Biochemist: What is the target, and where does the nanobody sit?

Structural biologist: It is an HTH arsR-type domain-containing protein from Actinomycetes, possibly just one domain of it. The site spans helices, strands and the C-terminal tail.

Biochemist: Here are the sequences, each numbered sequentially rather than by an antibody scheme.

Target: MREVSQPAAEAIRLVEVLRALADPVRLDLVLRLDQMGEDFCNAIGAEIDVHQTTLSHHYRVLREAGVTWTKVQGRSRLVRLRREDLDALFPGLLDSVLSAHRRTRDTATTGTLKAP

Starting nanobody: ELQLVESGGGLVQAGGSLTVSCAASGFTVSRARMGWSRQAPGKERELVAMIDVDGSTEYADTVEGRFTISRDNAKNTLYLQMNSLKPEDTAMYYCVAGVRFSSGGYTYTNYYWGQGTQVTVSG

Predicted starting complex, target first:
Amino acid sequence: MREVSQPAAEAIRLVEVLRALADPVRLDLVLRLDQMGEDFCNAIGAEIDVHQTTLSHHYRVLREAGVTWTKVQGRSRLVRLRREDLDALFPGLLDSVLSAHRRTRDTATTGTLKAP
Amino acid sequence: ELQLVESGGGLVQAGGSLTVSCAASGFTVSRARMGWSRQAPGKERELVAMIDVDGSTEYADTVEGRFTISRDNAKNTLYLQMNSLKPEDTAMYYCVAGVRFSSGGYTYTNYYWGQGTQVTVSG
């Protein structure tokens, strides 16, 4: 088993964060985590139309850039958005990116969102 | 209008049991990823349990073996059965629902929260 790296807050770099956020799947994952606070790694994949290995890749990219961190709790792995760290290091960045992403989704759907 | 209304919270002694409920309207619980999160004063919100559309469940280690999430599709209601309660379980318990939307071939999920129900476990 390979250990996974999660950078300390002072090692988080803007360019790496921007690179990690430059992907539609990763933007969706971060938006979900922003809404949830944290979520189980295995459960999120069912709502995104990607293979499990692709999902693991996206989580690794986010984790290694310092956008998320992973907590191991027994058999479960929880992913949490590093909101406090990112807001402290890059004020306004995360909010601007997620607001823009949300607005793009809303424009594509036209009108008020409704439950199926 | 989408709504989630929690109920069933209260005061219970350590070692006791309690069931909290979440009545949903505006969407069908069997088509949503649903769960429970909790927040104690001065602490970060903690995800407690989730149930996916296919019925699979996941639990935080702090509650596994003691808590059971379930849903009743006929009543459009989500439940959390809490057994062997500890003072550390004292928190406001929130229902959360991930509701899938589709438009123009695009599918996405938004998460909605209820207002919470207080569970207090006295030692």

What kind of evidence do we have?

Structural biologist: Structures and outcomes alike are computed rather than measured, with each effect reflecting how a model rates the predicted interface.

Biochemist: Then what does p.Arg33Asn + p.Phe101Glu do to the nanobody?

Structural biologist: Arg33 in CDR1 forms a salt bridge with target Asp39 and lies against Ala43 and Glu47; Phe101 in CDR3 touches target Lys114 and Ala115. The variant is predicted to bind more weakly than the start. It cannot be placed reliably, and either lost side chain could be responsible.

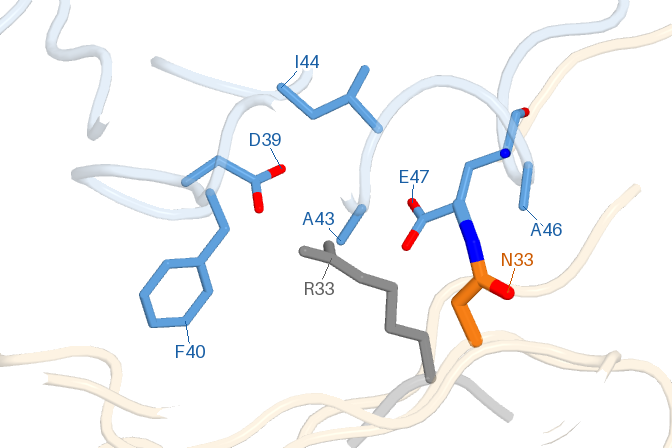
Binder p.Arg33Asn near target Asp39 and Glu47, with the old side chain gray, the new one orange and target residues blue. Here and below, any dashes link polar atoms that lie close in one sampled model; the discussion ignores those that don't recur across predictions.

Biochemist: And p.Gly26Phe + p.Met50Val?

Structural biologist: Gly26 in CDR1 has no consistent contact, while Met50 in CDR2 rests against target Met36 and Phe40. The pair is predicted to diminish binding and leaves the pose uncertain. Valine may be too short for that hydrophobic patch, though its effect isn't isolated.

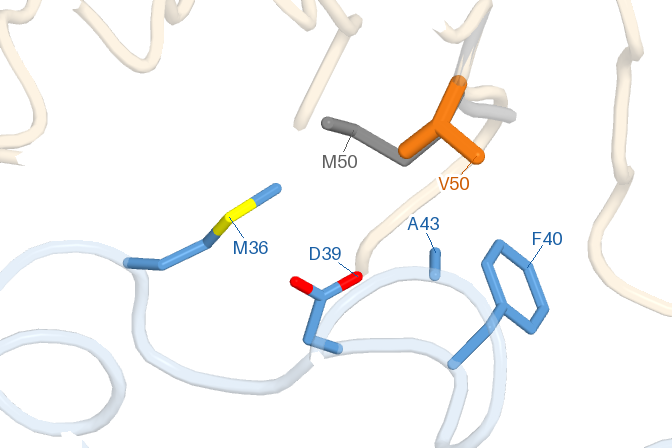
Binder p.Met50Val near target Met36 and Phe40.

Biochemist: What about p.Arg33Met + p.Tyr108Leu?

Structural biologist: Arg33 pairs with target Asp39, and Tyr108 in CDR3 touches target Arg105 and Leu113. This variant scores below the start, with no dependable pose. Methionine cannot form the salt bridge, but losing the tyrosine could also matter.

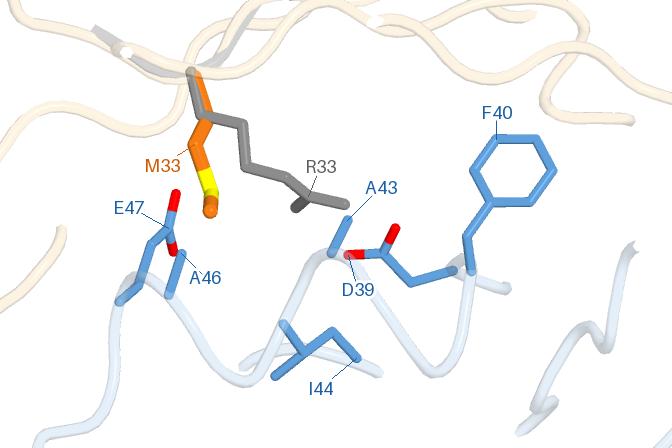
Binder p.Arg33Met, laid onto the earlier pose, near target Asp39 and Glu47.

Biochemist: How does p.Asp52Leu fare?

Structural biologist: Asp52 in CDR2 sits near target Glu47, another negative charge. The mutation is predicted to boost binding, and this variant becomes the running best. Leu52 meets target Ala43, although binder Met50 loses touch with target Met36. Trading repulsion for a nonpolar contact probably explains the gain.

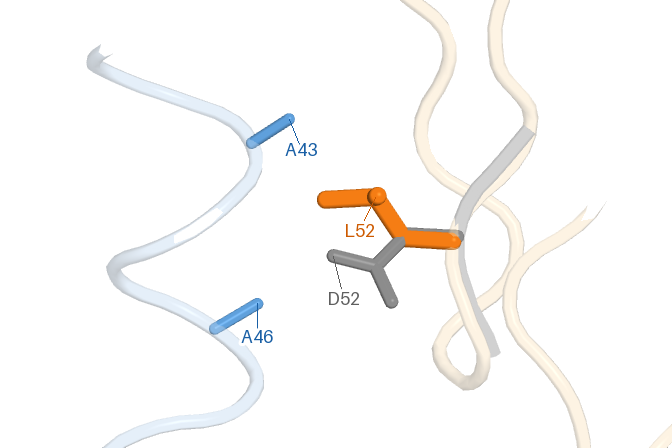
Binder p.Asp52Leu near target Ala43 and Ala46.

Biochemist: What happens with p.Tyr111Asn?

Structural biologist: Tyr111 in CDR3 lies against target Arg32, Gln35 and Met36, with a hydrogen bond to Arg32 and a backbone hydrogen bond to Gln35. The variant is expected to be a much weaker binder. No reliable pose emerges; small, polar asparagine presumably cannot replace the ring's packing.

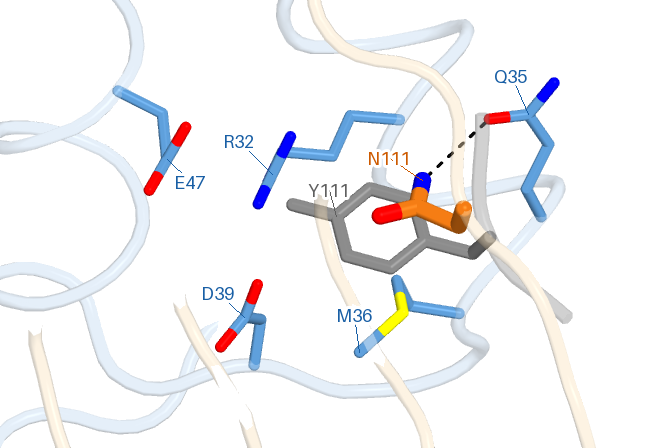
Binder p.Tyr111Asn near target Arg32, Gln35 and Met36.

Biochemist: And p.Tyr106Arg?

Structural biologist: In the running best, Tyr106 in CDR3 touches target Ala108. The mutation is predicted to be harmless but no real help, so it isn't kept. The pose shifts, Arg106 finds no steady partner, and binder Tyr112 meets target Leu113. The original contact seems dispensable.

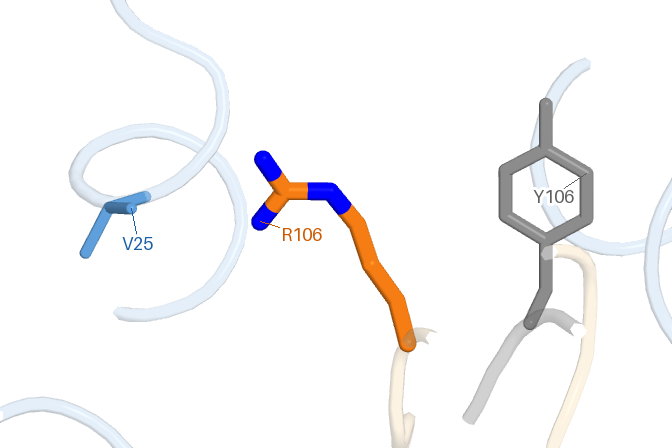
Binder p.Tyr106Arg with target Val25, the old binder laid onto the new pose.

Biochemist: What about p.Tyr111Leu?

Structural biologist: This replaces the ring lying against target Arg32, Gln35 and Met36, and is predicted to be harmful. Leucine retains Arg32 and Met36 but neither hydrogen bond. Binder Trp113 also loses its bond to the target's Gln35 backbone, although binder Glu58 gains one to target Ser76. Hydrophobicity alone appears insufficient here.

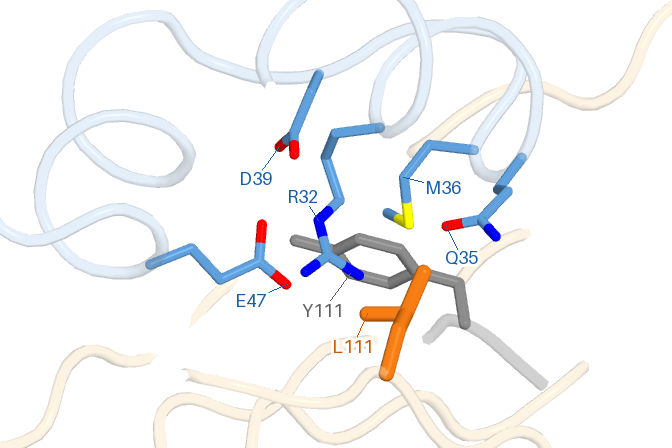
Binder p.Tyr111Leu near target Arg32, Gln35 and Met36.

Biochemist: How about p.Arg33Lys + p.Ser103Met?

Structural biologist: Arg33 bridges to target Asp39 but lies near positive Arg32; Ser103 in CDR3 touches target Thr109 and hydrogen-bonds to the Thr110 backbone. The variant scores about level with the running best and isn't adopted. Lys33 bridges to target Asp39 and Glu47, Met103 touches target Thr109 and Leu113, and binder Tyr108 loses target Arg105. Lysine plausibly supplies the needed charge, though opposing effects could cancel.

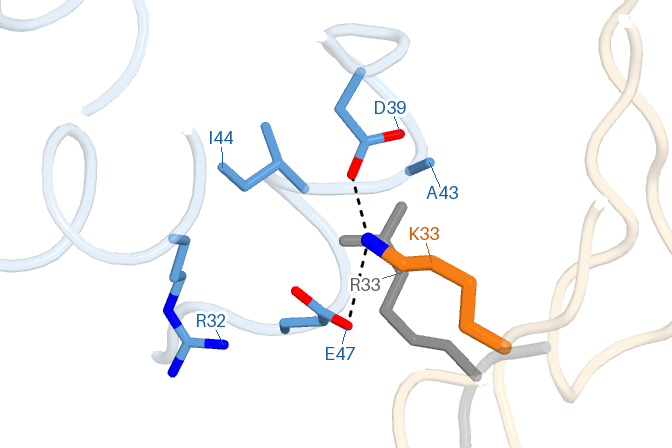
Binder p.Arg33Lys near target Arg32, Asp39 and Glu47.

Biochemist: And p.Leu52Phe + p.Phe101Tyr?

Structural biologist: Leu52 contacts target Ala43, and Phe101 contacts target Leu113. Together the mutations are predicted to diminish binding. Tyr101 keeps its partner, but Phe52 only grazes target Glu47, and binder Arg33 loses target Ala43. A ring may fit poorly at 52, though the pairing prevents firm blame.

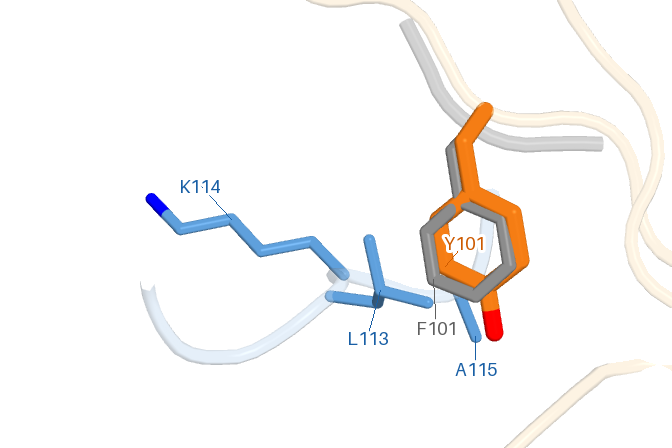
Binder p.Phe101Tyr near target Leu113, Lys114 and Ala115, the old binder laid onto the new pose.

Biochemist: What does p.Tyr111Ser do?

Structural biologist: The tyrosine covers target Arg32, Gln35 and Met36. With serine, the nanobody is predicted to bind far more weakly, and its placement is unresolved. As with asparagine, a small polar group probably leaves that surface uncovered.

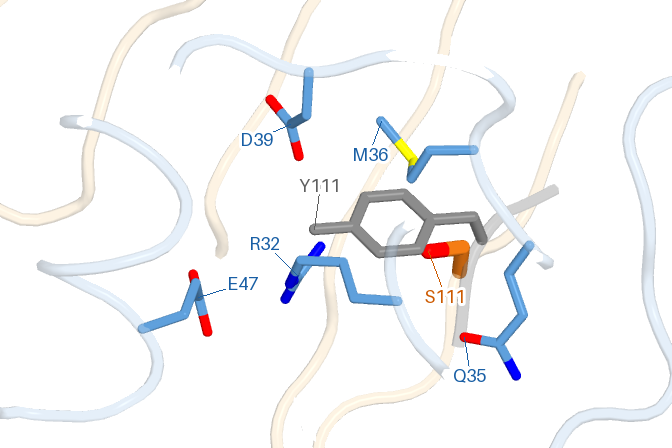
Binder p.Tyr111Ser near target Arg32, Gln35 and Met36.

Biochemist: And p.Met50Tyr?

Structural biologist: Met50 now leans on target Phe40. The variant scores below the running best. There is no trustworthy pose to explain why, but flexible methionine may fit where bulky tyrosine and short valine do not.

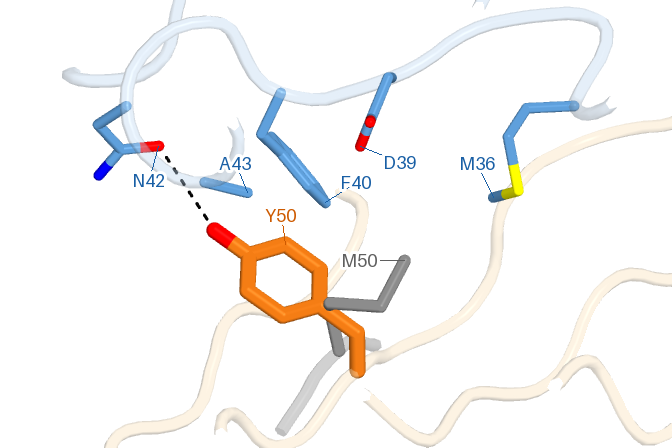
Binder p.Met50Tyr near target Met36 and Phe40.

Biochemist: What happens with p.Tyr111Phe?

Structural biologist: Tyr111 hydrogen-bonds to target Arg32 while lying against it, Gln35 and Met36. This variant is expected to be a stronger binder and becomes the running best. Phe111 loses that bond but preserves the packing and the backbone bond to Gln35, while binder Glu58 gains a bond to target Ser76. The ring, rather than the hydroxyl, seems to be what counts.

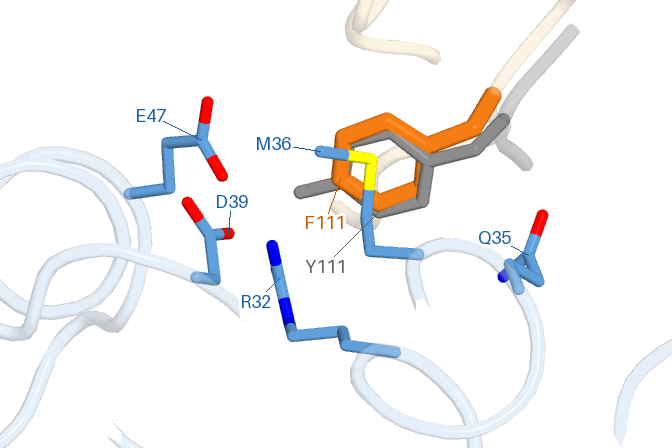
Binder p.Tyr111Phe near target Arg32, Gln35 and Met36.

Biochemist: How does p.Arg31Val + p.Tyr108Lys fare?

Structural biologist: Arg31 in CDR1 has no regular partner; Tyr108 touches target Arg105, Thr109 and Leu113. The combination is predicted to be harmful. Lys108 gains a salt bridge to target Asp106 but loses Leu113, and binder Phe111 loses its backbone bond to target Gln35. Those losses may outweigh the bridge, though Val31 could contribute.

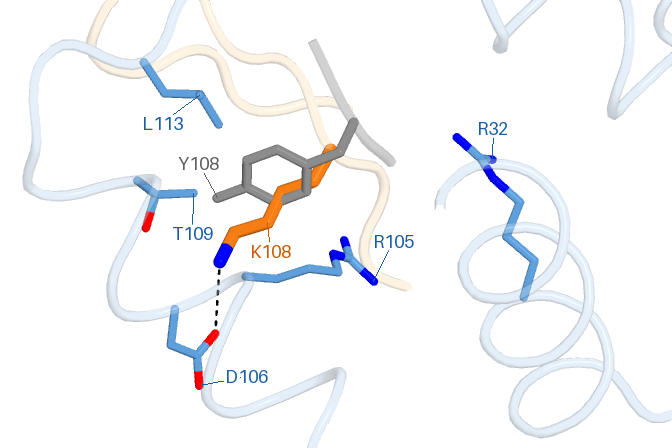
Binder p.Tyr108Lys near target Arg105, Asp106 and Leu113.

Biochemist: And p.Arg33Tyr?

Structural biologist: Arg33 now bridges to both target Asp39 and Glu47. The variant scores far below the running best and has no convincing pose. This single mutation supports the inference that those acids favor a positive partner.

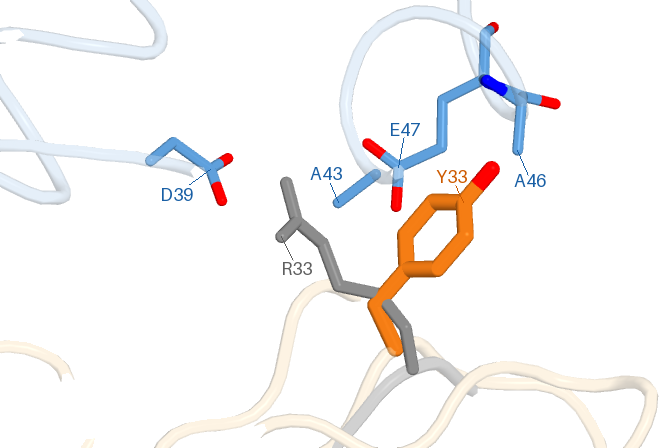
Binder p.Arg33Tyr, laid onto the earlier pose, near target Asp39 and Glu47.

Biochemist: What about p.Thr109Ile + p.Asn110Asp?

Structural biologist: In CDR3, binder Thr109 hydrogen-bonds to target Arg32, and Asn110 just brushes target Gln35 and Arg105. The variant is predicted to bind more tightly, so both mutations are carried forward. Ile109 rests against target Glu47, while Asp110 hydrogen-bonds to target Gln35 and forms salt bridges with Arg102 and Arg105. Charge pairing is a likely contributor, but neither mutation is tested alone.

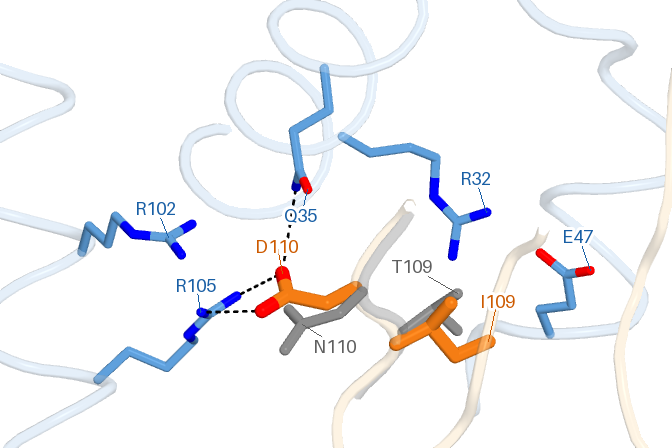
Binder p.Thr109Ile + p.Asn110Asp near target Gln35, Glu47, Arg102 and Arg105.

Biochemist: And p.Phe111Tyr in this background?

Structural biologist: Phe111 covers target Arg32, Gln35 and Met36, with the backbone bond to Gln35. Restoring the hydroxyl is predicted to diminish binding. Tyr111 makes the same contacts, with no hydrogen bond to Arg32. Elsewhere, binder Ile109 gains target Arg32 and binder Phe101 loses target Lys114. The contacts don't clearly explain the drop.

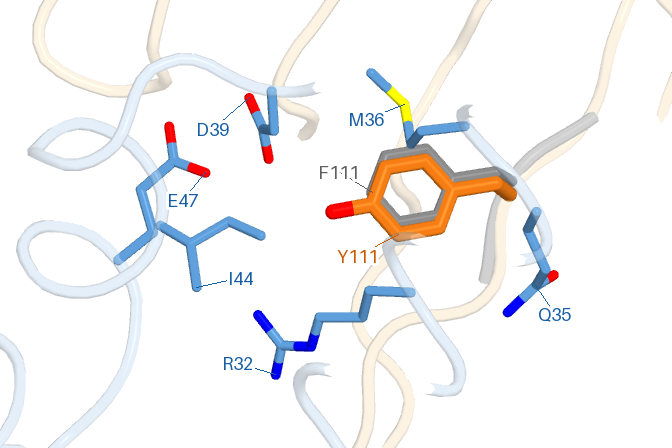
Binder p.Phe111Tyr near target Arg32, Gln35 and Met36.

Biochemist: Which design comes out best overall?

Structural biologist: The one carrying p.Asp52Leu + p.Thr109Ile + p.Asn110Asp + p.Tyr111Phe. It is expected to be a much stronger binder than the start, with moderate confidence in its predicted interface.

Final nanobody: ELQLVESGGGLVQAGGSLTVSCAASGFTVSRARMGWSRQAPGKERELVAMILVDGSTEYADTVEGRFTISRDNAKNTLYLQMNSLKPEDTAMYYCVAGVRFSSGGYTYIDFYWGQGTQVTVSG

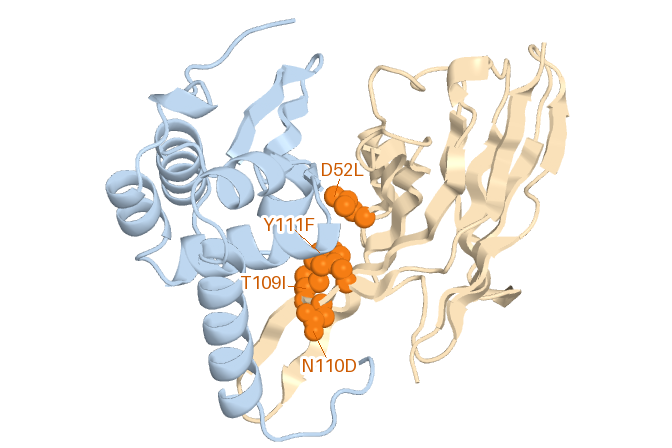
The whole final complex, target pale blue and binder pale orange, with side chains that differ from the start as orange spheres.

Biochemist: So what does this target want from a binder?

Structural biologist: The predictions favor a positive side chain at binder position 33, facing target Asp39 and Glu47, and phenylalanine at 111, against target Arg32, Gln35 and Met36. They favor methionine at 50 beside target Phe40, leucine at 52 beside target Ala43, and Ile109 together with Asp110, whose charge meets target Arg102 and Arg105. Binder framework residues Glu44, Arg45, Leu47 and Trp113 also make contacts, but remain untested.

They disfavor an uncharged residue at 33, tyrosine at 50, aspartate at 52 and, strongly, small polar residues at 111. Keeping the rings at 101 and 108 looks prudent, though that evidence comes only from paired mutations.